# Shaping an antibody interface against an mRNA interferase

The starting design is an antibody Fv modelled against an mRNA interferase from the endosymbiont GvMRE of *Glomus versiforme*. It straddles an exposed loop of the target, with the heavy chain also reaching a neighboring helix.

Target, possibly a single domain: MTSKKIVKRREVYWIDLGKTVGTEIRKIRPCIAITNNWLNTFHSGIIIVPMTSKPVSFIPFHLEVNFAGKQSTILPEQIRLISKKRVKWEWGKLGAVSPEIMKEVSKLLHLICELEENYEK

Starting Fv: VH: QVQLQETGGGLVQPGASMKLSCKASGFKFRNFGIYWVRQRPGQGLEWVAWIREVNDKTDYNDKVKGRATITRDTSSNTAYLQMSSLTSEDTAVYYCARQSGALDYWGQGTTVTVSS VL: DIVLTQTPLTLPVSPGQRATISCRASQSLVFEGTNYLQWYQQKPGQPPKLLVYWATNLHSGVPARFSGSGSGTDFTLTIHPVEPEDFATYFCQQQIEGPLTFGGGTKLEIK

A model of the two together, with the target as the first chain:
Amino acid sequence: MTSKKIVKRREVYWIDLGKTVGTEIRKIRPCIAITNNWLNTFHSGIIIVPMTSKPVSFIPFHLEVNFAGKQSTILPEQIRLISKKRVKWEWGKLGAVSPEIMKEVSKLLHLICELEENYEK
Amino acid sequence: QVQLQETGGGLVQPGASMKLSCKASGFKFRNFGIYWVRQRPGQGLEWVAWIREVNDKTDYNDKVKGRATITRDTSSNTAYLQMSSLTSEDTAVYYCARQSGALDYWGQGTTVTVSS
Amino acid sequence: DIVLTQTPLTLPVSPGQRATISCRASQSLVFEGTNYLQWYQQKPGQPPKLLVYWATNLHSGVPARFSGSGSGTDFTLTIHPVEPEDFATYFCQQQIEGPLTFGGGTKLEIK
Repeated sequence: MTSKKIVKRREVYWIDLGKTVGTEIRKIRPCIAITNNWLNTFHSGIIIVPMTSKPVSFIPFHLEVNFAGKQSTILPEQIRLISKKRVKWEWGKLGAVSPEIMKEVSKLLHLICELEENYEK
Repeated sequence: QVQLQETGGGLVQPGASMKLSCKASGFKFRNFGIYWVRQRPGQGLEWVAWIREVNDKTDYNDKVKGRATITRDTSSNTAYLQMSSLTSEDTAVYYCARQSGALDYWGQGTTVTVSS
Repeated sequence: DIVLTQTPLTLPVSPGQRATISCRASQSLVFEGTNYLQWYQQKPGQPPKLLVYWATNLHSGVPARFSGSGSGTDFTLTIHPVEPEDFATYFCQQQIEGPLTFGGGTKLEIK
């Protein structure tokens, strides 16, 4: 019985980002799962956005939030695909970000990835 | 052709209020943060206020917190700085600047003089 | 608040020479491998103009004679060779955390 080990969208998990290069965030971090739950169920990988407790909200694209009673900064520019094997289930689930926070994260991802309509449909 | 143009400066009496405007053109206004930075006579640069591109979140220098309000109107590509309870310490050239990764474009500034 | 200390306050140089301006931060400006330190040029009666962002990156249109270097708490703007249009005041600025702060400025003067 491992039904509690299912990744759900908006939920925050401890994820081992491991060794990286350059400006890529590394180490074990709280991360928001942003893949839809169909992909979270069927694929071995998920897409996440990391968080930090450091007060870096003045850096562009960062989103300051209060999460689980603590000040946190969401780092949408650090979005990446990770293997579900990187999830540290033994560290416990941190909760879920609100739908309102997810809307703000979505706006930032649109901006970062230039997903606004400059293209014909 | 990114341009920022401040208006609304002038001579004001102590204790009065002011409202500065920053008209922007040549870029997608809603996608960038806007900062107000001032320079008092004979002094360096001082951050006043900030409004973010995503959720219109604002922040203020402690020296103006409680008496300053930064807003923007994306339909007119204009940011505003409103300040009340002005003192001679508020006499400065006020600049608006666009944030992309840094403050990459600045307006020419508008001068506010608070008579003593 | 992060304090930025610039040295020297006034730097006399002759055109053609090298100018070196220092900025020291009261705490590290590094987050995830990036140094959040900018350099601006300001001439009398004009707004500041961005020269260098994130310590080492030249802003579009800035001549190659400008360069930024340093990391952590210690940063340098170098101008080589100095041209007549470079006589101005230079400010460093941090944008890693609030309040956003600037250095006190370095006035580059003709010798």

Numbering is sequential along each chain. The prefixes H: and L: mark the heavy and light chains, and unprefixed residues belong to the target.

H:Trp47, H:Trp50 and H:Asp59 gather around Phe58, while H:Arg52 and H:Gln99 hydrogen-bond to the loop's backbone. L:Phe31 lies among Thr52, Lys54, Val56, Ile59, His62 and Leu75. On the helix, the heavy chain meets Lys107 and Leu111.

All structures are computed, and each change in binding reflects how a prediction model rates the interface, not a measurement. Each step is compared with the baseline, the best design up to that point.

## The first light-chain loop

Step 1, L:Tyr36Glu, replaces a ring that rests against Ile59. The result is a large predicted loss, and the variant cannot be placed reliably on the target. A charged carboxylate is probably a poor substitute for an aromatic surface beside isoleucine.

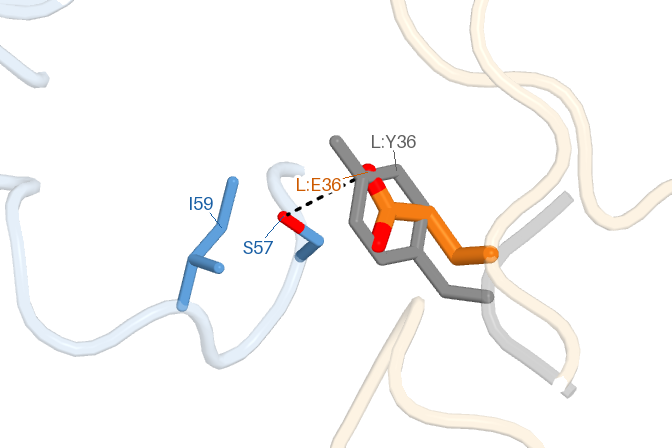
L:Tyr36Glu near Ser57 and Ile59, with the old side chain gray, the new one orange and target residues blue. Each close-up shows one of several predicted models, with close polar atoms joined by dashes; the text goes by what most predictions agree on, which may be fewer bonds.

In step 2, L:Thr34Val alters a residue that only grazes Thr23. Predicted binding is essentially unchanged, so the edit is not kept. Valine sits more closely against Thr23, and H:Asn55 gains a hydrogen bond to Glu104, but these contacts bring no evident advantage.

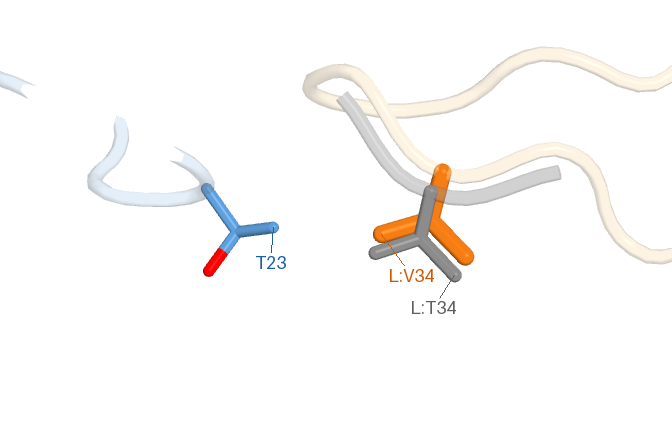
L:Thr34Val beside Thr23.

## The heavy chain at Leu111 and Pro60

Step 3 makes H:Glu53Leu in CDR-H2, where the glutamate leans on Leu111. It is computed to be unfavorable, leaving the binding arrangement uncertain. Leucine might seem the better partner for Leu111, and the contacts do not explain the result.

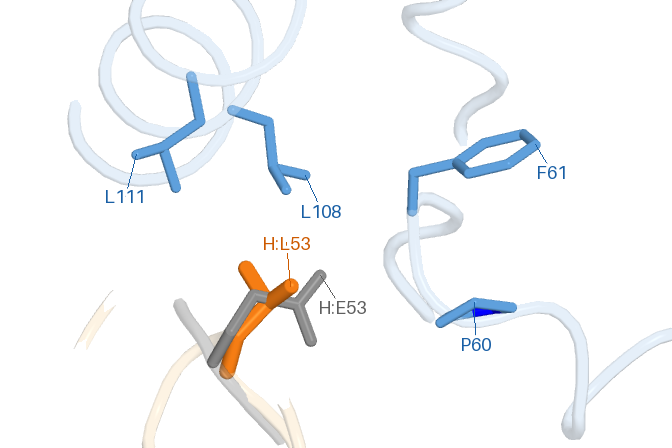
H:Glu53Leu with Pro60, Phe61, Leu108 and Leu111.

H:Gly101Leu, step 4, adds a side chain where CDR-H3 brushes Pro60. A predicted loss follows, with no dependable model of the complex. There may be too little room for a bulky, branched residue.

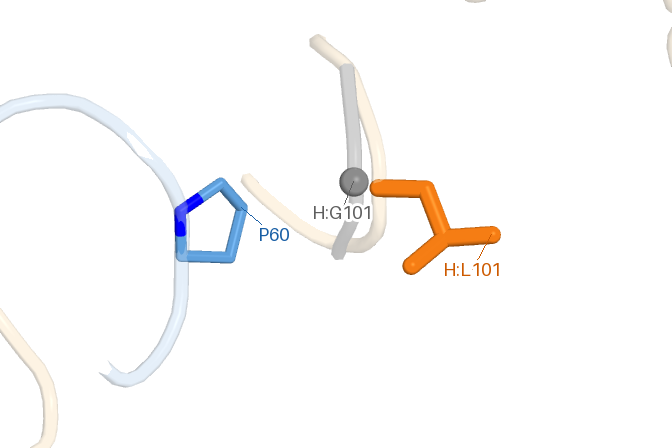
H:Gly101Leu near Pro60, superimposed on the earlier design's placement.

Step 5, H:Asn31Leu, changes the CDR-H1 residue that contacts Leu111. The edit is computed to be unfavorable, and its contacts are unresolved. Together with step 3, this suggests that the edge of Leu111 suits polar side chains better than another leucine.

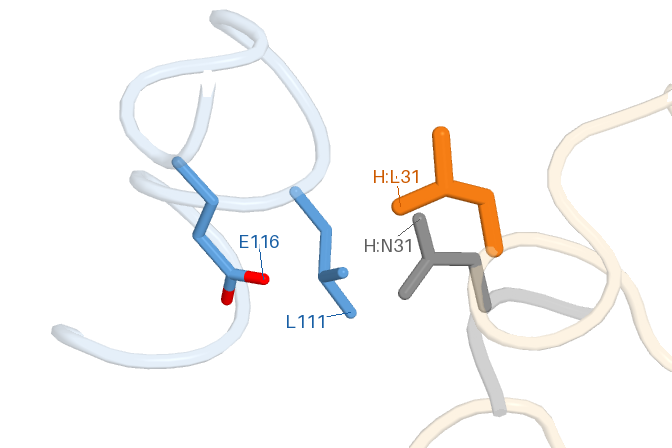
H:Asn31Leu with Leu111 and Glu116.

In step 6, H:Ser100Asn enlarges a residue in marginal contact with Pro60. This is a predicted loss, and the Fv finds no settled position. So faint an original contact offers no clear explanation.

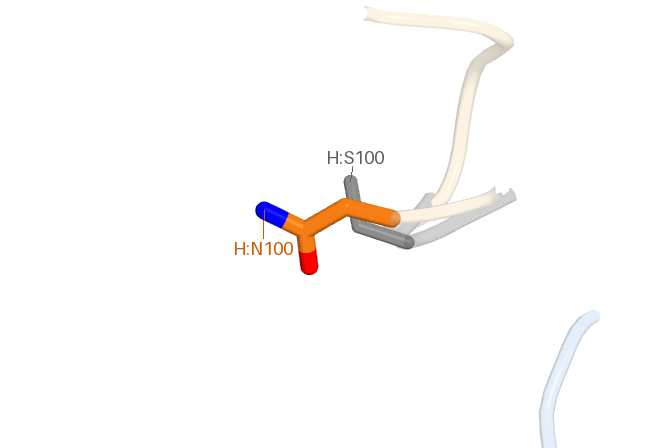
H:Ser100Asn, with no target residue close enough to be drawn.

## Around Ile25 and the Phe58 loop

Step 7 combines H:Arg52Leu + L:Phe31Tyr + L:Glu32Pro + L:Glu97Trp. The arginine bonds to the backbone of Ser57 and His62, and the phenylalanine nestles among Val56, Ile59 and their neighbors. L:Glu32 touches Ile25 and forms a salt bridge with Arg29, while L:Glu97 skims Pro55 and Phe58.

The set is computed to be strongly unfavorable and yields no trustworthy complex. Leucine cannot supply the arginine's hydrogen bonds, and proline may distort CDR-L1, but no single edit can be blamed.

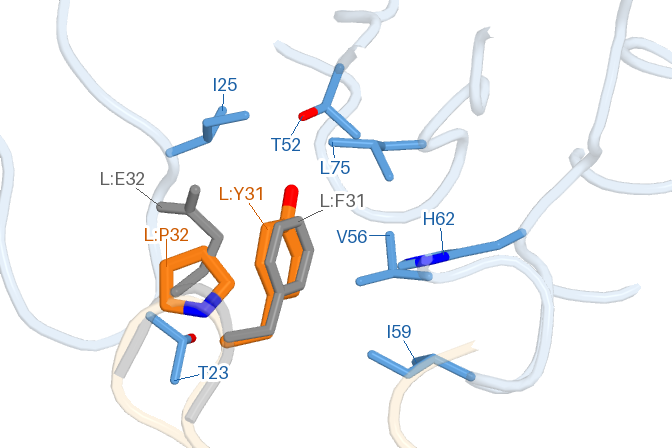
L:Phe31Tyr + L:Glu32Pro superimposed on the earlier design's placement, with target residues including Thr23, Ile25, Val56, Ile59 and His62.

Step 8, L:Glu32Arg, reverses the charge of the residue that meets Ile25 and Arg29. The outcome is a predicted loss, with the docking left in doubt. A long, positive side chain could crowd this site or repel Arg29.

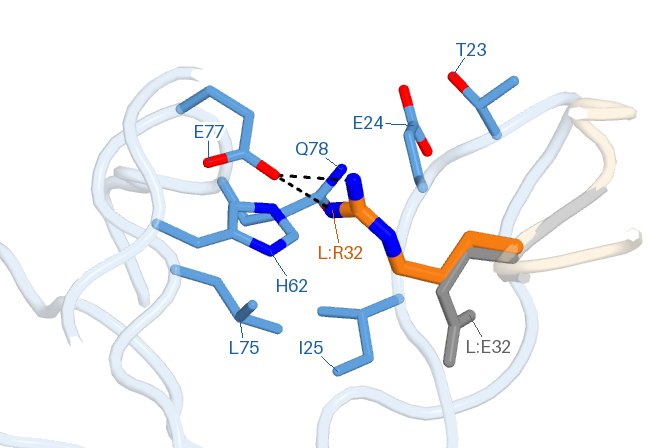
L:Glu32Arg among target residues including Thr23, Glu24, Ile25 and Gln78.

L:Leu100Gln, step 9, changes a CDR-L3 residue at the fringe of Phe58. It is computed to be unfavorable, and no firm contacts can be assigned. The leucine may help complete a nonpolar wall around the ring, a role ill suited to an amide.

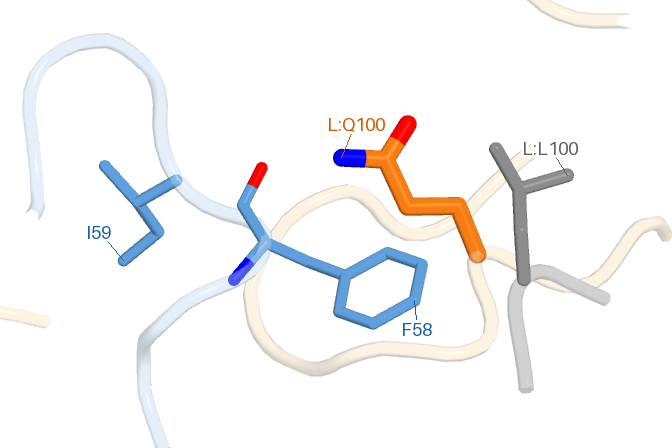
L:Leu100Gln near Phe58 and Ile59, superimposed on the earlier design's placement.

Step 10, L:Ile96Val, trims one carbon from a side chain lying against Val56. It brings a predicted loss and an ill-defined complex. The shorter residue may leave a gap against the loop.

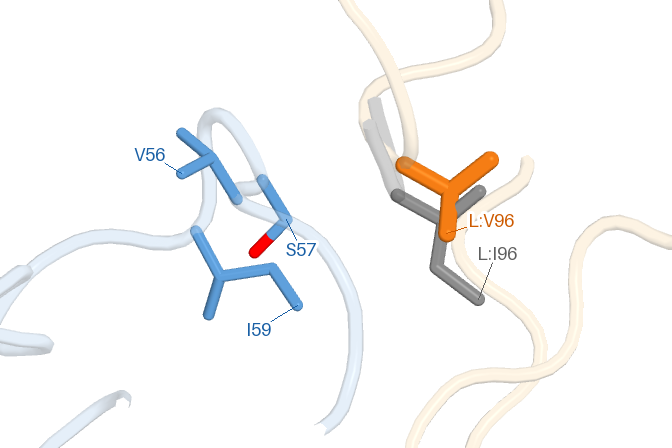
L:Ile96Val with Val56, Ser57 and Ile59.

Step 11 applies H:Lys28Tyr + H:Asn31Asp + L:Thr34Ile + L:Tyr36Val. The original residues respectively graze Glu116, contact Leu111, graze Thr23 and cover Ile59. The predicted loss is large, and the model settles on no clear arrangement. Removing the tyrosine beside Ile59 echoes step 1, although the other edits may contribute.

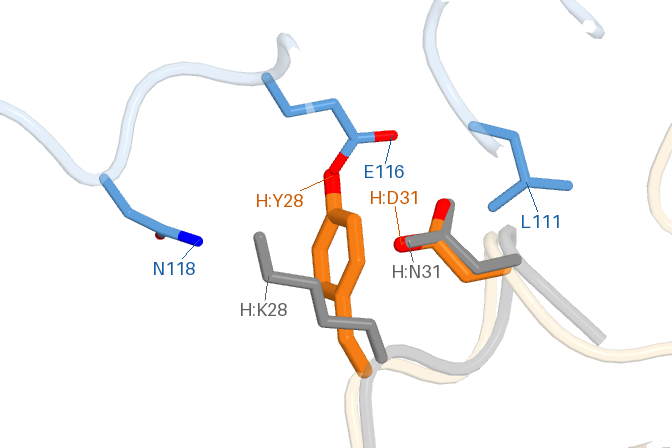
H:Asn31Asp + H:Lys28Tyr with Leu111, Glu116 and Asn118, superimposed on the earlier design's placement.

In step 12, L:Glu32Ser shortens the side chain that contacts Ile25 and pairs with Arg29. The edit is computed to be favorable and enters the baseline. Serine gives up both interactions and hydrogen-bonds to the backbone of Thr23. The salt bridge is therefore dispensable in the model, and a small polar group seems to fit better than either glutamate or arginine.

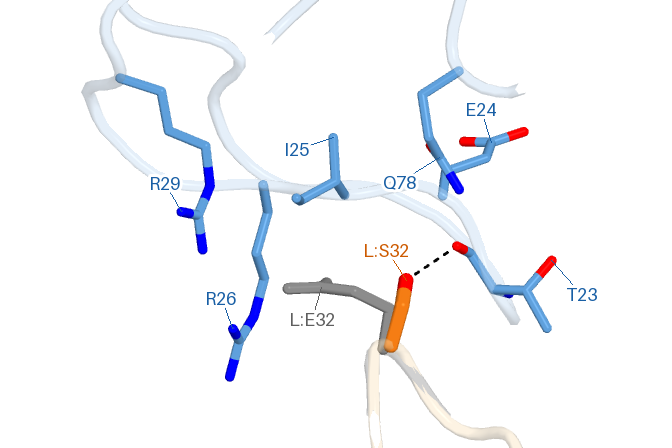
L:Glu32Ser with Thr23, Glu24, Ile25, Arg26, Arg29 and Gln78.

## The heavy-chain loops and CDR-L3

Step 13 introduces H:Lys28Gln + H:Ser100Lys + H:Gly101Ala + L:Gln95Asn. In the baseline, H:Lys28 has no persistent partner, both CDR-H3 residues lightly touch Pro60, and L:Gln95 shares a backbone hydrogen bond with Ile59. Together the edits give a predicted gain, and all are carried forward.

H:Gln28 now lies against Asn118, and H:Lys100 forms a salt bridge with Glu120, which the shorter, neutral asparagine of step 6 could not do. H:Ala101 and L:Asn95 retain their predecessors' contacts, while L:Ile96 loosens from Val56. Engaging the target's acidic C-terminal tail plausibly explains the gain, but the individual contributions cannot be separated.

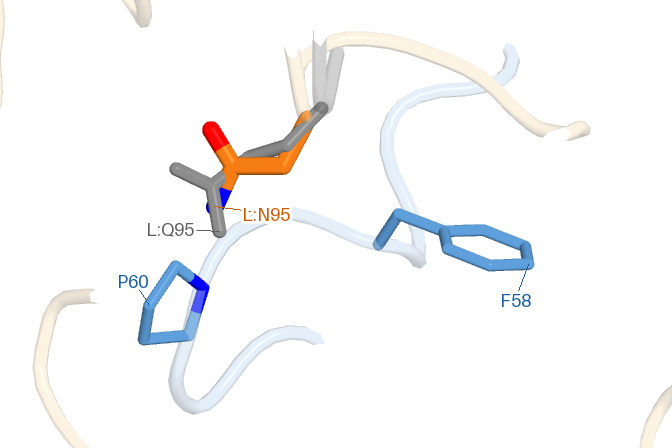
L:Gln95Asn with Phe58 and Pro60.

Step 14, H:Arg30Lys, keeps the charge of a residue whose hydrogen bond to Lys107 comes from its backbone. It is computed to be favorable, and the baseline takes up the lysine. H:Lys30 forms a salt bridge with Glu117, and H:Gln28 shifts to lie along Glu120, bonding to its backbone and that of Lys121.

In exchange, H:Gln28 lies less closely against Asn118, H:Val54 leaves Leu108, and L:Asn95 loses its bond to Ile59. Since arginine is also positive, the advantage probably comes from lysine's geometry and a better hold on the tail.

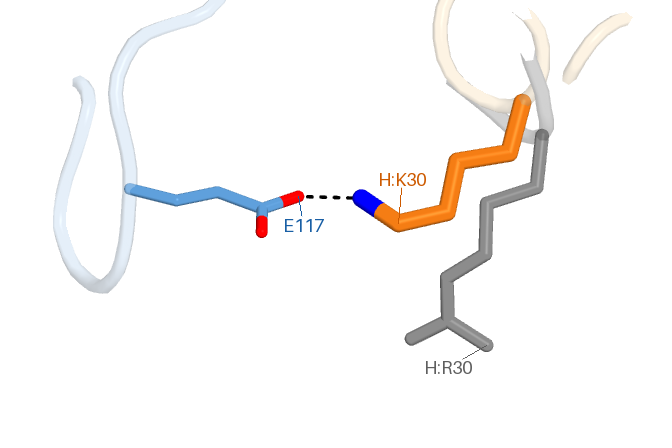
H:Arg30Lys beside Glu117.

H:Lys30Ser, step 15, removes the side chain paired with Glu117. A predicted loss results, so lysine stays. The backbone bond to Lys107 returns, as do the H:Val54–Leu108 and L:Asn95–Ile59 contacts, but H:Gln28 releases Asn118 and Glu120. This near reversal of step 14 suggests that the tail contacts outweigh those recovered.

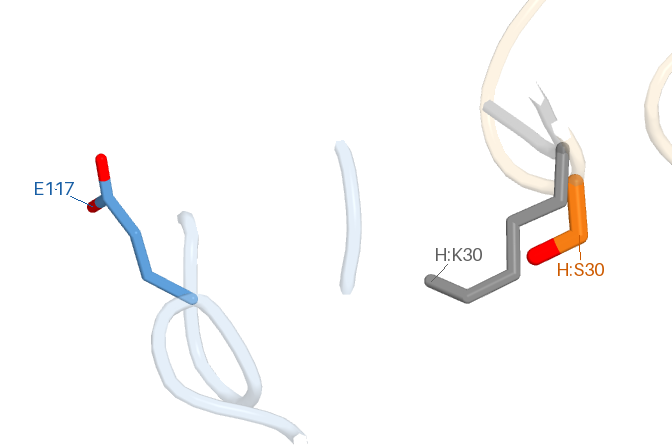
H:Lys30Ser beside Glu117.

Step 16 makes H:Gln28Thr + H:Val54Arg + H:Asp59Leu + L:Ile96Met. The glutamine runs along Asn118 to Lys121, the valine meets Glu104 and Lys107, the aspartate flanks Phe58, and the isoleucine lightly touches the same loop. The combination is computed to be strongly unfavorable, with no reliable placement. Threonine may be too short for the tail, and arginine may repel Lys107, but neither effect is isolated.

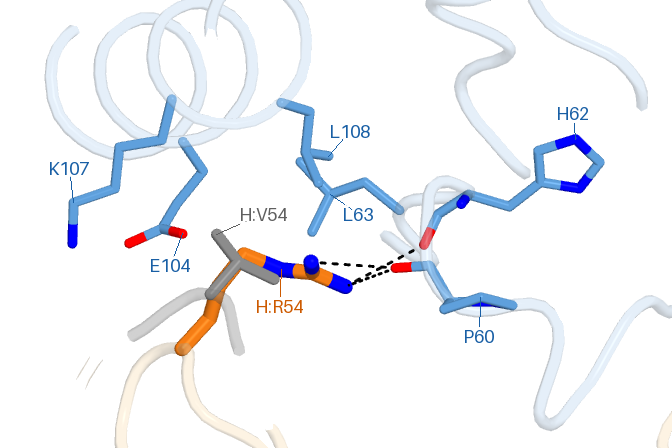
H:Val54Arg with Pro60, His62, Leu63, Glu104, Lys107 and Leu108.

## The resulting interface

The best design is that of step 14, carrying H:Lys28Gln + H:Arg30Lys + H:Ser100Lys + H:Gly101Ala + L:Glu32Ser + L:Gln95Asn. It shows a large predicted gain over the start, although its modelled interface is only moderately certain.

Final Fv: VH: QVQLQETGGGLVQPGASMKLSCKASGFQFKNFGIYWVRQRPGQGLEWVAWIREVNDKTDYNDKVKGRATITRDTSSNTAYLQMSSLTSEDTAVYYCARQKAALDYWGQGTTVTVSS VL: DIVLTQTPLTLPVSPGQRATISCRASQSLVFSGTNYLQWYQQKPGQPPKLLVYWATNLHSGVPARFSGSGSGTDFTLTIHPVEPEDFATYFCQQNIEGPLTFGGGTKLEIK

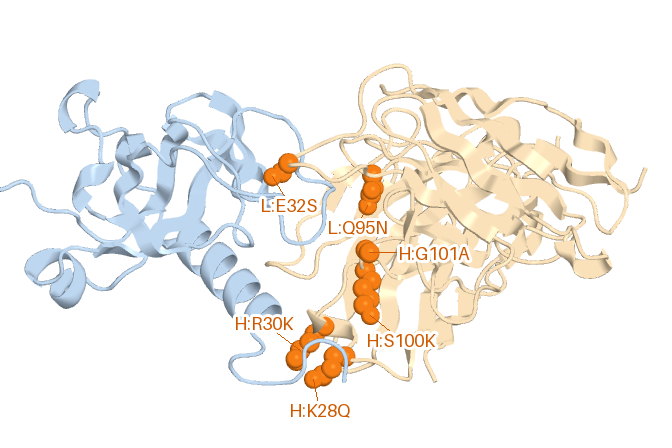
The final complex, with the target pale blue, the binder pale orange and the side chains that differ from the start as orange spheres.

The predictions favor a largely aromatic and nonpolar core around the target's loop. H:Tyr35, H:Trp47, H:Trp50 and L:Leu100 surround Phe58, L:Phe31 and L:Tyr36 cover Ile59, and H:Arg52 bonds to the His62 backbone. Of these, only L:Tyr36 and L:Leu100 are tested singly, and both lose when made charged or polar.

At the edges, the predictions favor polar side chains of suitable length: a small hydroxyl at L:32 for the Thr23 backbone and a lysine at H:30 for Glu117. With less direct support, they also favor lysine at H:100 for Glu120 and glutamine at H:28 along the tail. They argue against leucine at H:31, H:53 or H:101, asparagine at H:100, arginine at L:32, and shortening H:Lys30 to serine or L:Ile96 to valine.